# Nanobody substitutions against a Kineococcus PH domain-containing protein

The target is a PH domain-containing protein from Kineococcus.

Target sequence: MSAAEDALLGAVTRAGETVLVSLPLTGGVLGGGGALAVSALSVWLAQPQLLGGASTASVPRTELRAASARRTRFGGHVLELELGGGRIRLGTRADAADVEELLRVLDVPRG

Starting nanobody, numbered sequentially along the chain: QVQLQESGGGLVQAGGSLRLSCAASGNAFIGLPMGWYRQAPGKEREFVAAIDTGGNAKYADSVKGRFTISRDNAKNTVYLQMNSLKPEDTAVYYCASGFGIYWGQGTQVTVSS

Structure prediction before any mutation:
């Protein structure tokens, strides 16, 4: 289990929730990827720190307006999450079935 | 709307200094690593510097020793101190958070010789 996945599980548990679905993420400003998780109340992101561990952040699911995904040329996906405060794009190497499950759990308009 | 607001750009002579700021507001994805990218005319956007939440920094080779990134977690603000500026540093500088949340304005830095 990656540092990002461990951090998300810890953060979700401290919030009194459980992880419904999670995906690995690629990229990030530090280049080390990370993870995305969905709980009943929130969407969570984590990114590894440079010297170990990971940072986490979340938004309430009520801020999520829409979510979609498209396949990239090289077999991965780009998730697009539309929030009240703007749009974010997240790369993932997860397969189509896992991406579809995430979108189903998010239960918001597909774009 | 999630907003990263860049400021501090301008025109400066070679050898001079500028300090850029990026304030984050309006999202709960604040608290992830943050960084700076730049894009010069006709070139691809390139990485400049990033800082994790513990204050550990990573720099592009072209700016090491001249630029310093720092953050104030209480203000959700990241800074880029740019010293010994060169004409090659001329670009629009963009702030990014976590997984590359970009706001389209950026701040122009122009270094004259």
């Amino acid at each position: 289990m990656s540092a990002a996945e461990d951090a998300l599980l810890g953060a979700v548990t401290r919030a009194g929730e459980t992880v419904l679905v999670s995906l690995p993420l690629t990229g990030g400003v530090l280049g080390g990827g990370g993870a995305l998780a969905v709980s009943a109340l929130s969407v969570w992101l984590a990114q590894p720190q440079l010297l170990g561990g990971a940072s986490t952040a979340s938004v309430p699911r009520t801020e999520l307006r829409a979510a979609s995904a498209r396949r990239t040329r090289f077999g991965g996906h780009v998730l697009e999450l539309e929030l009240g405060g703007g749009r974010i794009r997240l790369g993932t190497r997860a397969d189509a079935a896992d991406v579809e499950e995430l979108l189903r759990v998010l239960d918001v308009p597909r774009g | 709307q999630v907003q990263l607001q860049e400021s501090g750009g301008g025109l400066v002579q070679a050898g001079g200094s500028l300090r850029l700021s990026c304030a984050a507001s309006g999202n709960a994805f604040i608290g992830l690593p943050m960084g700076w990218y730049r894009q010069a005319p006709g070139k691809e956007r390139e990485f400049v510097a990033a800082i994790d939440t513990g204050g550990n920094a990573k720099y592009a080779d072209s700016v090491k020793g001249r630029f310093t990134i720092s953050r104030d977690n209480a203000k959700n603000t990241v800074y880029l101190q740019m010293n010994s500026l060169k004409p090659e540093d001329t670009a629009v500088y963009y702030c990014a958070s976590g997984f590359g949340i970009y706001w389209g304005q950026g701040t122009q830095v122009t270094v004259s010789s």

All structures and outcomes here are predicted by computation, and none has been measured.

## Step 1: G35→W and S97→L

With G35→W in CDR1 and S97→L in CDR3, predicted affinity decreases. W35 rests against target V29, which the glycine only grazed, while L97 finds no lasting partner. Binder A50 loses V29, and binder K58 loses its hydrogen bond to the target's L30 backbone, so the added bulk may displace existing contacts.

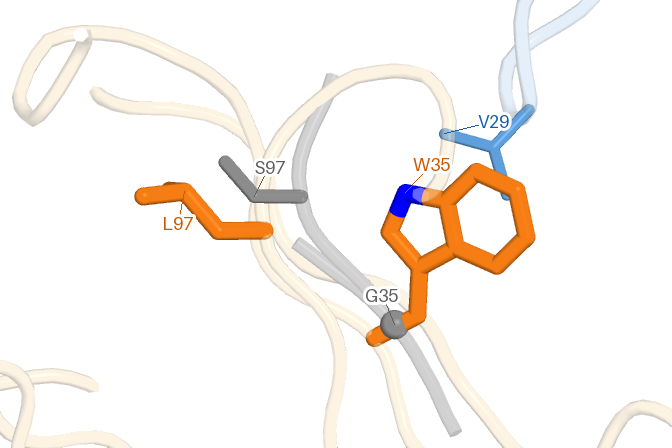
G35→W and S97→L near target V29, with old side chains gray, new ones orange and target residues blue. Each close-up shows one of several predicted models, with close polar atoms joined by dashes; the text counts only contacts that most of the models share.

## Step 2: L32→F and I101→L

The modelled interface deteriorates with L32→F in CDR1 and I101→L in CDR3. F32 keeps the leucine's contacts with target strand residues L45, S55, T56 and A57, adding A46 and Q47. L101 reaches beyond target I88 to R89 and L90. However, binder F99 loses L90 and binder A50 loses V29, perhaps offsetting those gains.

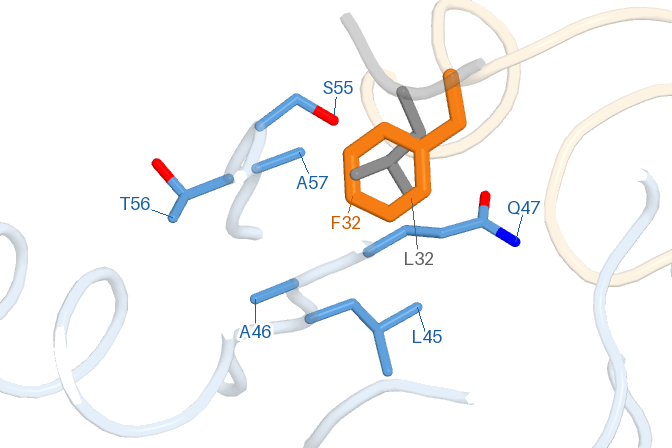
L32→F beside target L45, Q47 and S55 to A57.

## Step 3: A50→T and K58→E

Two CDR2 substitutions, A50→T and K58→E, decrease predicted affinity sharply, leaving no reliable pose. In the working design, A50 touches target V29 and K58 hydrogen-bonds to the target's L30 backbone. Glutamate cannot donate that bond, and threonine may crowd the loop, but their effects cannot be separated.

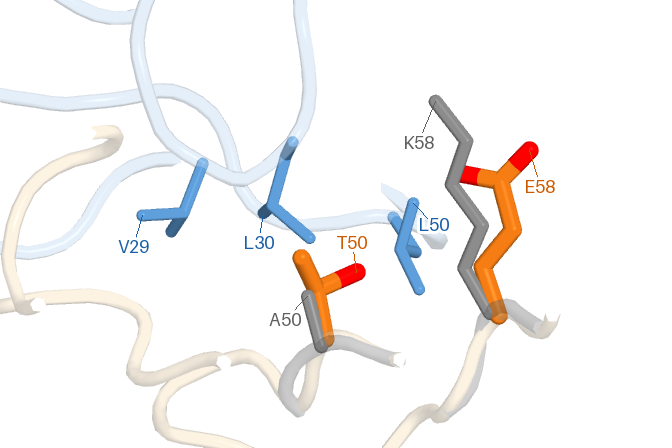
K58→E and A50→T laid onto the earlier pose, near target V29, L30 and L50.

## Step 4: N56→D and I101→L

Combining N56→D in CDR2 with I101→L in CDR3 makes the modelled interface deteriorate severely, and its placement becomes uncertain. L101 was compatible with a pose in step 2, so suspicion falls on D56. The asparagine lies against target L50 and L51, an unfavorable setting for a charge.

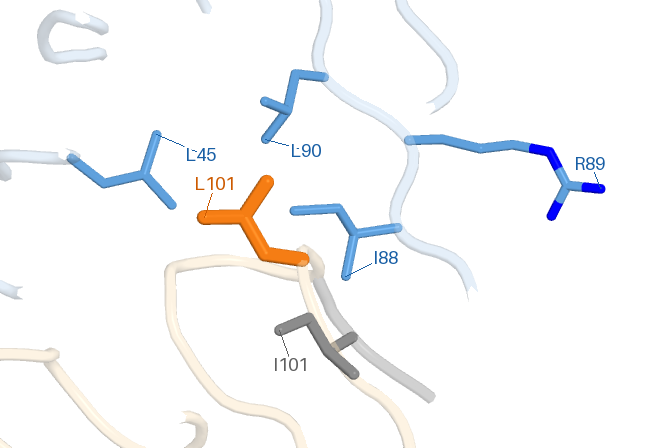
I101→L laid onto the earlier pose, near target I88, R89 and L90.

## Step 5: P33→T and I101→T

Predicted affinity decreases with P33→T in CDR1 and I101→T in CDR3. The proline sits against target L30 and Q47; T33 touches V29 and L30 and makes a backbone hydrogen bond to Q47. T101 trades hydrophobic contact with target I88 for a bond to the R89 backbone. These polar gains apparently fail to compensate, as binder T53 and K58 each lose a hydrogen bond.

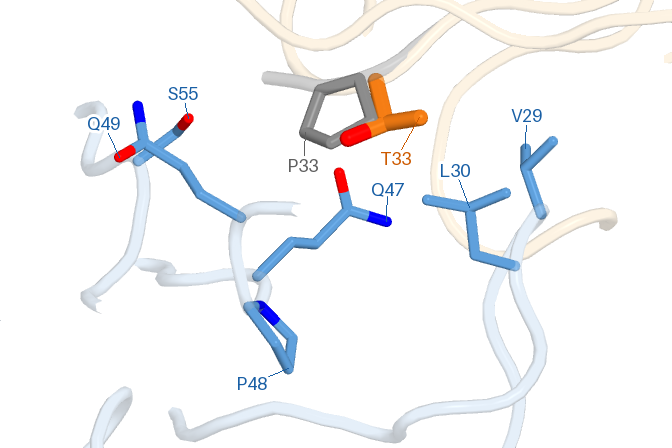
P33→T among target V29, L30, Q47 and Q49.

## Step 6: P33→L and F99→M

P33→L in CDR1 and F99→M in CDR3 bring a large decrease in predicted affinity. F99 lies among target L25, G28, L45, Q47, L90 and their neighbors; M99 keeps only G28 and Q47, adding a backbone bond to V29. L33 reaches target L50, but binder T53 loses its hydrogen bonds to Q49. Both proline replacements disturb T53, suggesting that P33 helps position CDR2.

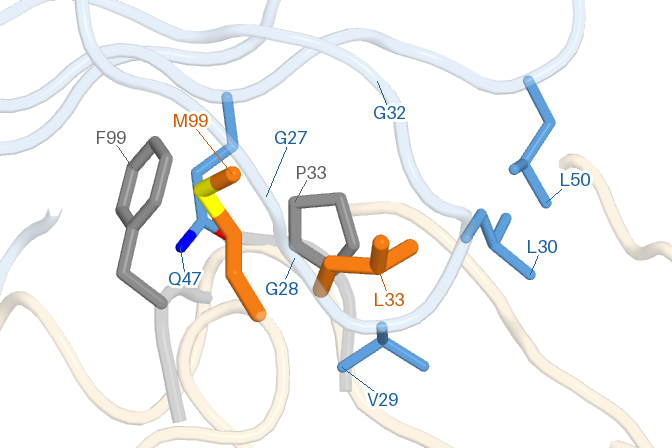
F99→M and P33→L near target G28, V29, L30, Q47 and L50.

## Step 7: A50→I and G98→F

The modelled interface deteriorates drastically after A50→I in CDR2 and G98→F in CDR3, with no dependable pose remaining. Both original residues meet target V29, A50 by packing and G98 through a backbone hydrogen bond. Larger side chains may prevent that close approach.

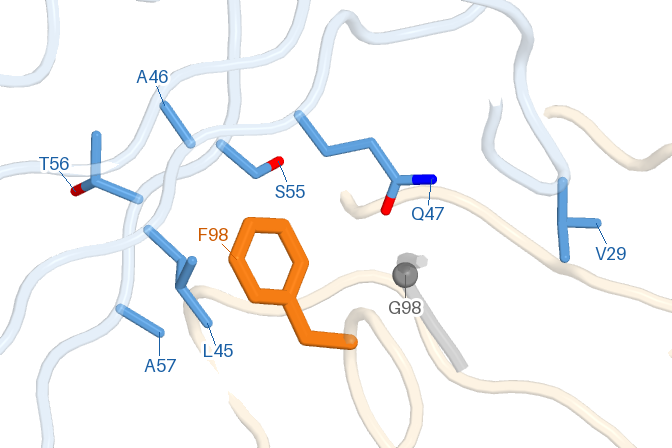
G98→F with target V29, L45 to Q47 and S55 to A57.

## Step 8: F29→M and L32→Y

Within CDR1, F29→M and L32→Y decrease predicted affinity. Binder F29 covers a largely hydrophobic patch of target V43, L45, A57, S58, V59, L83 and I88, whereas M29 merely brushes L45. Y32 keeps target L45 and A57 but releases S55 and T56. Reduced packing at both positions is the likely cost.

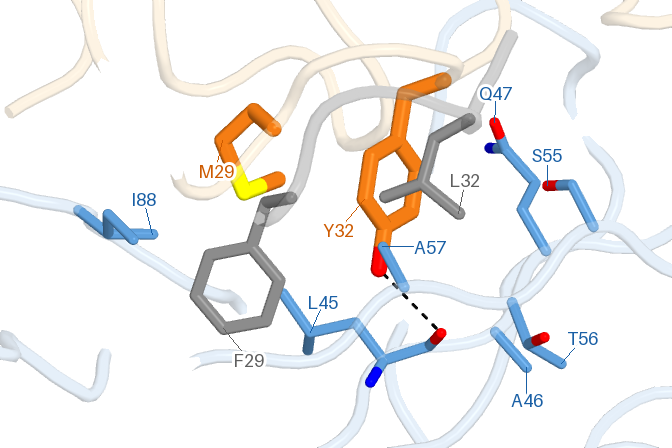
F29→M and L32→Y against target L45, S55 to A57 and I88.

## Step 9: L32→F and P33→F

With adjacent CDR1 phenylalanines, L32→F and P33→F, the modelled interface deteriorates. F32 adds target Q47, and F33 adds V29, L50 and a backbone bond to Q47. Yet binder T53 loses its backbone bond to Q49, and K58 its bond to L30. Again, CDR1 seems to gain contacts at the expense of CDR2.

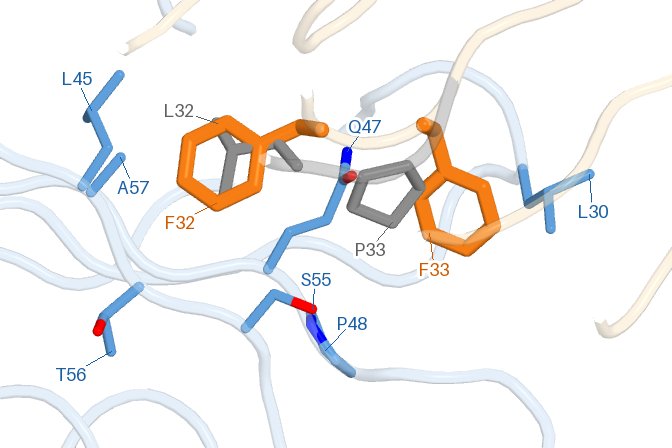
L32→F and P33→F near target L30, L45, Q47 and S55.

## Step 10: I30→L and L32→Y

Predicted affinity decreases for the CDR1 pair I30→L and L32→Y. Binder I30 only skims target A57, and L30 makes no persistent contact. Y32 again gives up target S55 and T56, while binder F29 loses V43 and L83. Tyrosine may fit poorly enough here to unsettle the nearby phenylalanine.

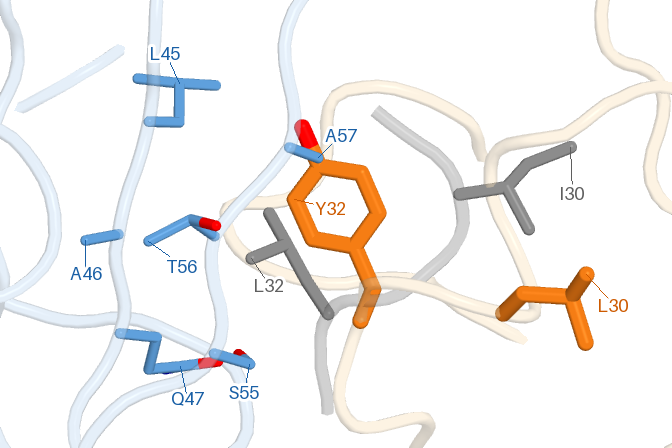
L32→Y and I30→L near target L45 and S55 to A57.

## Step 11: A28→D and M34→W

A28→D and M34→W, both in CDR1, increase predicted affinity, and this variant becomes the working design. D28 lightly touches target A57 and S58 as well as V59, and W34 grazes target V29 as methionine did. Binder N27 now settles against V59. The loop may be better positioned, but these modest changes single out neither substitution.

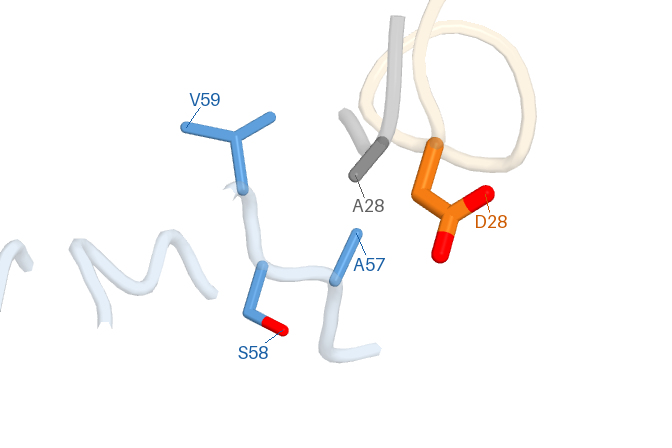
A28→D beside target A57, S58 and V59.

## Step 12: G54→Y and F99→G

G54→Y in CDR2 and F99→G in CDR3 make the modelled interface deteriorate greatly. Y54 leans on target Q49, which the glycine scarcely reached, while G99 gives up the phenylalanine's broad packing. Binder G98 and K58 also lose their hydrogen bonds to the backbone of target V29 and L30, which suggests a poorer hold on that loop.

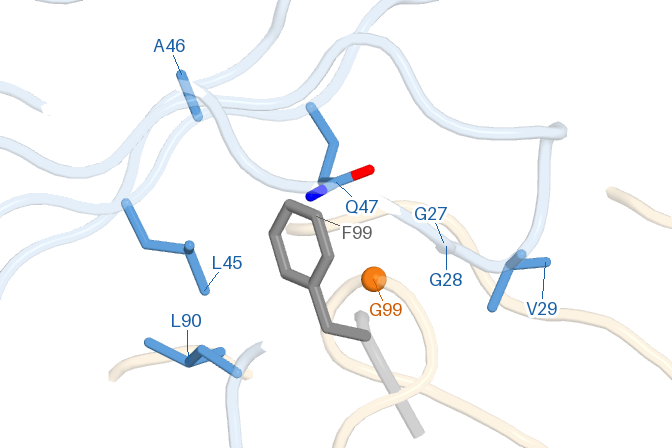
F99→G near target G28, V29, L45, Q47 and L90.

## Step 13: G31→N and F99→G

Pairing G31→N in CDR1 with F99→G increases predicted affinity, and both substitutions enter the working design. Binder position 31 has no stable target contact before or after. G99 takes over the backbone bond to target V29 from G98, and binder A50 gains target L30.

The aromatic ring is therefore dispensable here, perhaps because glycine lets the backbones meet favorably. The contrast with step 12 could reflect harm from Y54, indirect help from N31, or both.

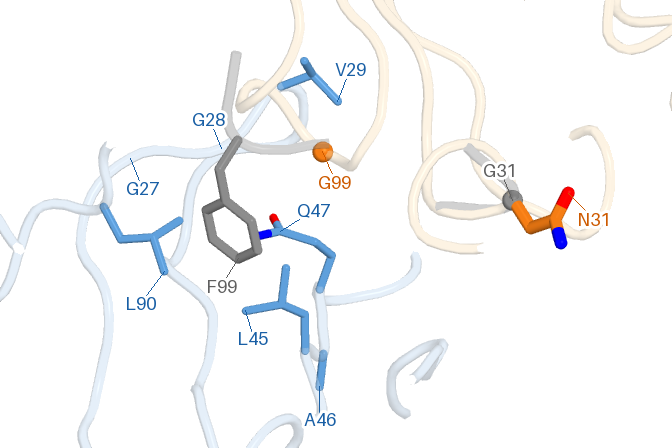
F99→G and G31→N, with target G28, V29, L45 and Q47.

## Step 14: F29→V and D52→F

Predicted affinity decreases steeply with F29→V in CDR1 and D52→F in CDR2, and no pose can be trusted. Valine is probably too short to cover the patch around target L45, V59 and L83. D52 touches target Q49 and hydrogen-bonds to the L50 backbone, a bond that a phenyl ring cannot supply.

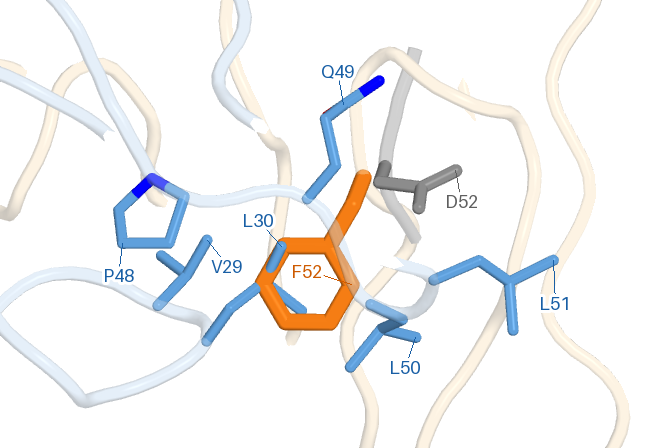
D52→F laid onto the earlier pose, near target Q49, L50 and L51.

## Step 15: N27→T and L32→M

The CDR1 substitutions N27→T and L32→M cause the modelled interface to deteriorate markedly. T27 loses the asparagine's contact with target V59, and M32 exchanges target S55 and T56 for A46 and Q47. Binder T53 and K58 each lose a hydrogen bond, suggesting a disturbance that extends into CDR2.

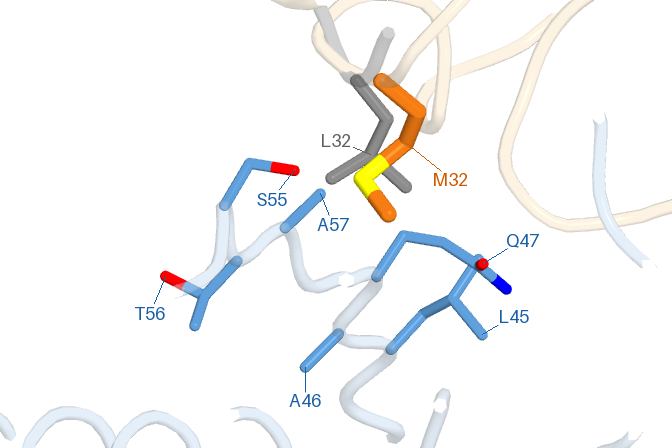
L32→M among target L45 to Q47 and S55 to A57.

## Step 16: L32→Y and G99→F

With L32→Y in CDR1 and the reversion G99→F in CDR3, predicted affinity decreases substantially. F99 recovers much of its packing, including target L25, Q47 and L90, but lacks the glycine's bond to V29. Y32 retains only target A57, and binder N27 loses V59. Either substitution could be responsible.

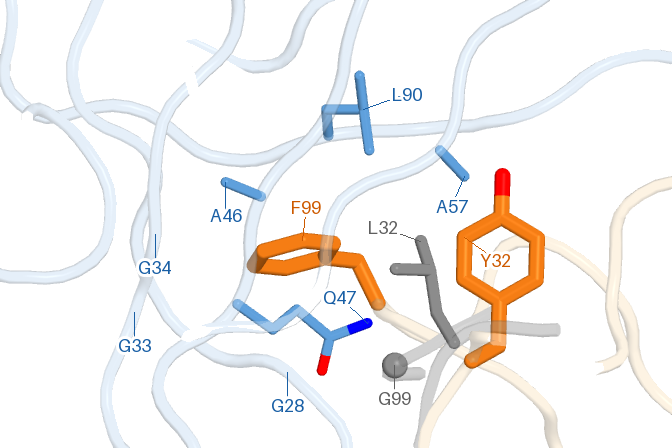
G99→F and L32→Y near target G28, Q47, A57 and L90.

## Step 17: T53→S and G99→F

T53→S in CDR2 with G99→F in CDR3 makes the modelled interface deteriorate sharply. S53 keeps the hydrogen bonds to target Q49 but, lacking a methyl group, loses contact with S55. F99 packs broadly and the V29 bond returns to binder G98, yet binder A50 loses both V29 and L30. The two reversions suggest that glycine suits this background, although neither isolates it.

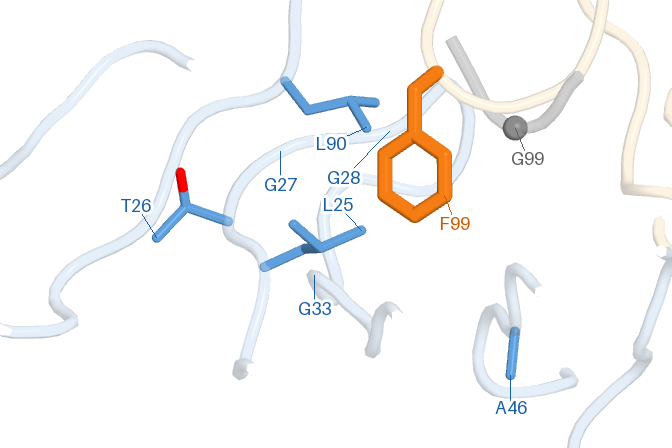
G99→F near target L25, G28, G33 and L90.

## The final design

The best design comes from step 13 and carries A28→D, G31→N, M34→W and F99→G. Its predicted affinity is higher than that of the starting nanobody, and its modelled interface is moderately confident.

Final sequence: QVQLQESGGGLVQAGGSLRLSCAASGNDFINLPWGWYRQAPGKEREFVAAIDTGGNAKYADSVKGRFTISRDNAKNTVYLQMNSLKPEDTAVYYCASGGGIYWGQGTQVTVSS

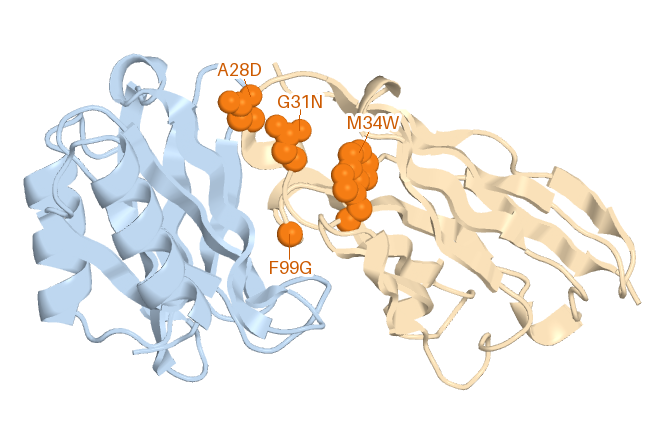
The final complex, with the target pale blue, the binder pale orange and side chains that differ from the start as orange spheres.

## What this target wants

On the target's strands, the predictions favor hydrophobic binder side chains: phenylalanine at 29 over L45, V59 and L83, leucine at 32 against L45 and S55 to A57, and isoleucine at 101 against I88 and L90.

At the target's V29–L30 loop, they favor close approach by compact residues, namely binder P33, A50, G98 and G99, with K58 donating a hydrogen bond. Around target Q49 to L51, they favor polar binder residues, with D52 and T53 making hydrogen bonds and N56 lying uncharged against the leucines. Binder D28, N31 and W34 are worth keeping, though they make little direct contact and their individual contributions are unknown.

The predictions argue against shrinking binder F29, replacing L32 or P33, enlarging A50 or G98, and gaining packing at the cost of the CDR2 hydrogen bonds. Because every step changes two residues, these preferences remain inferences about individual positions.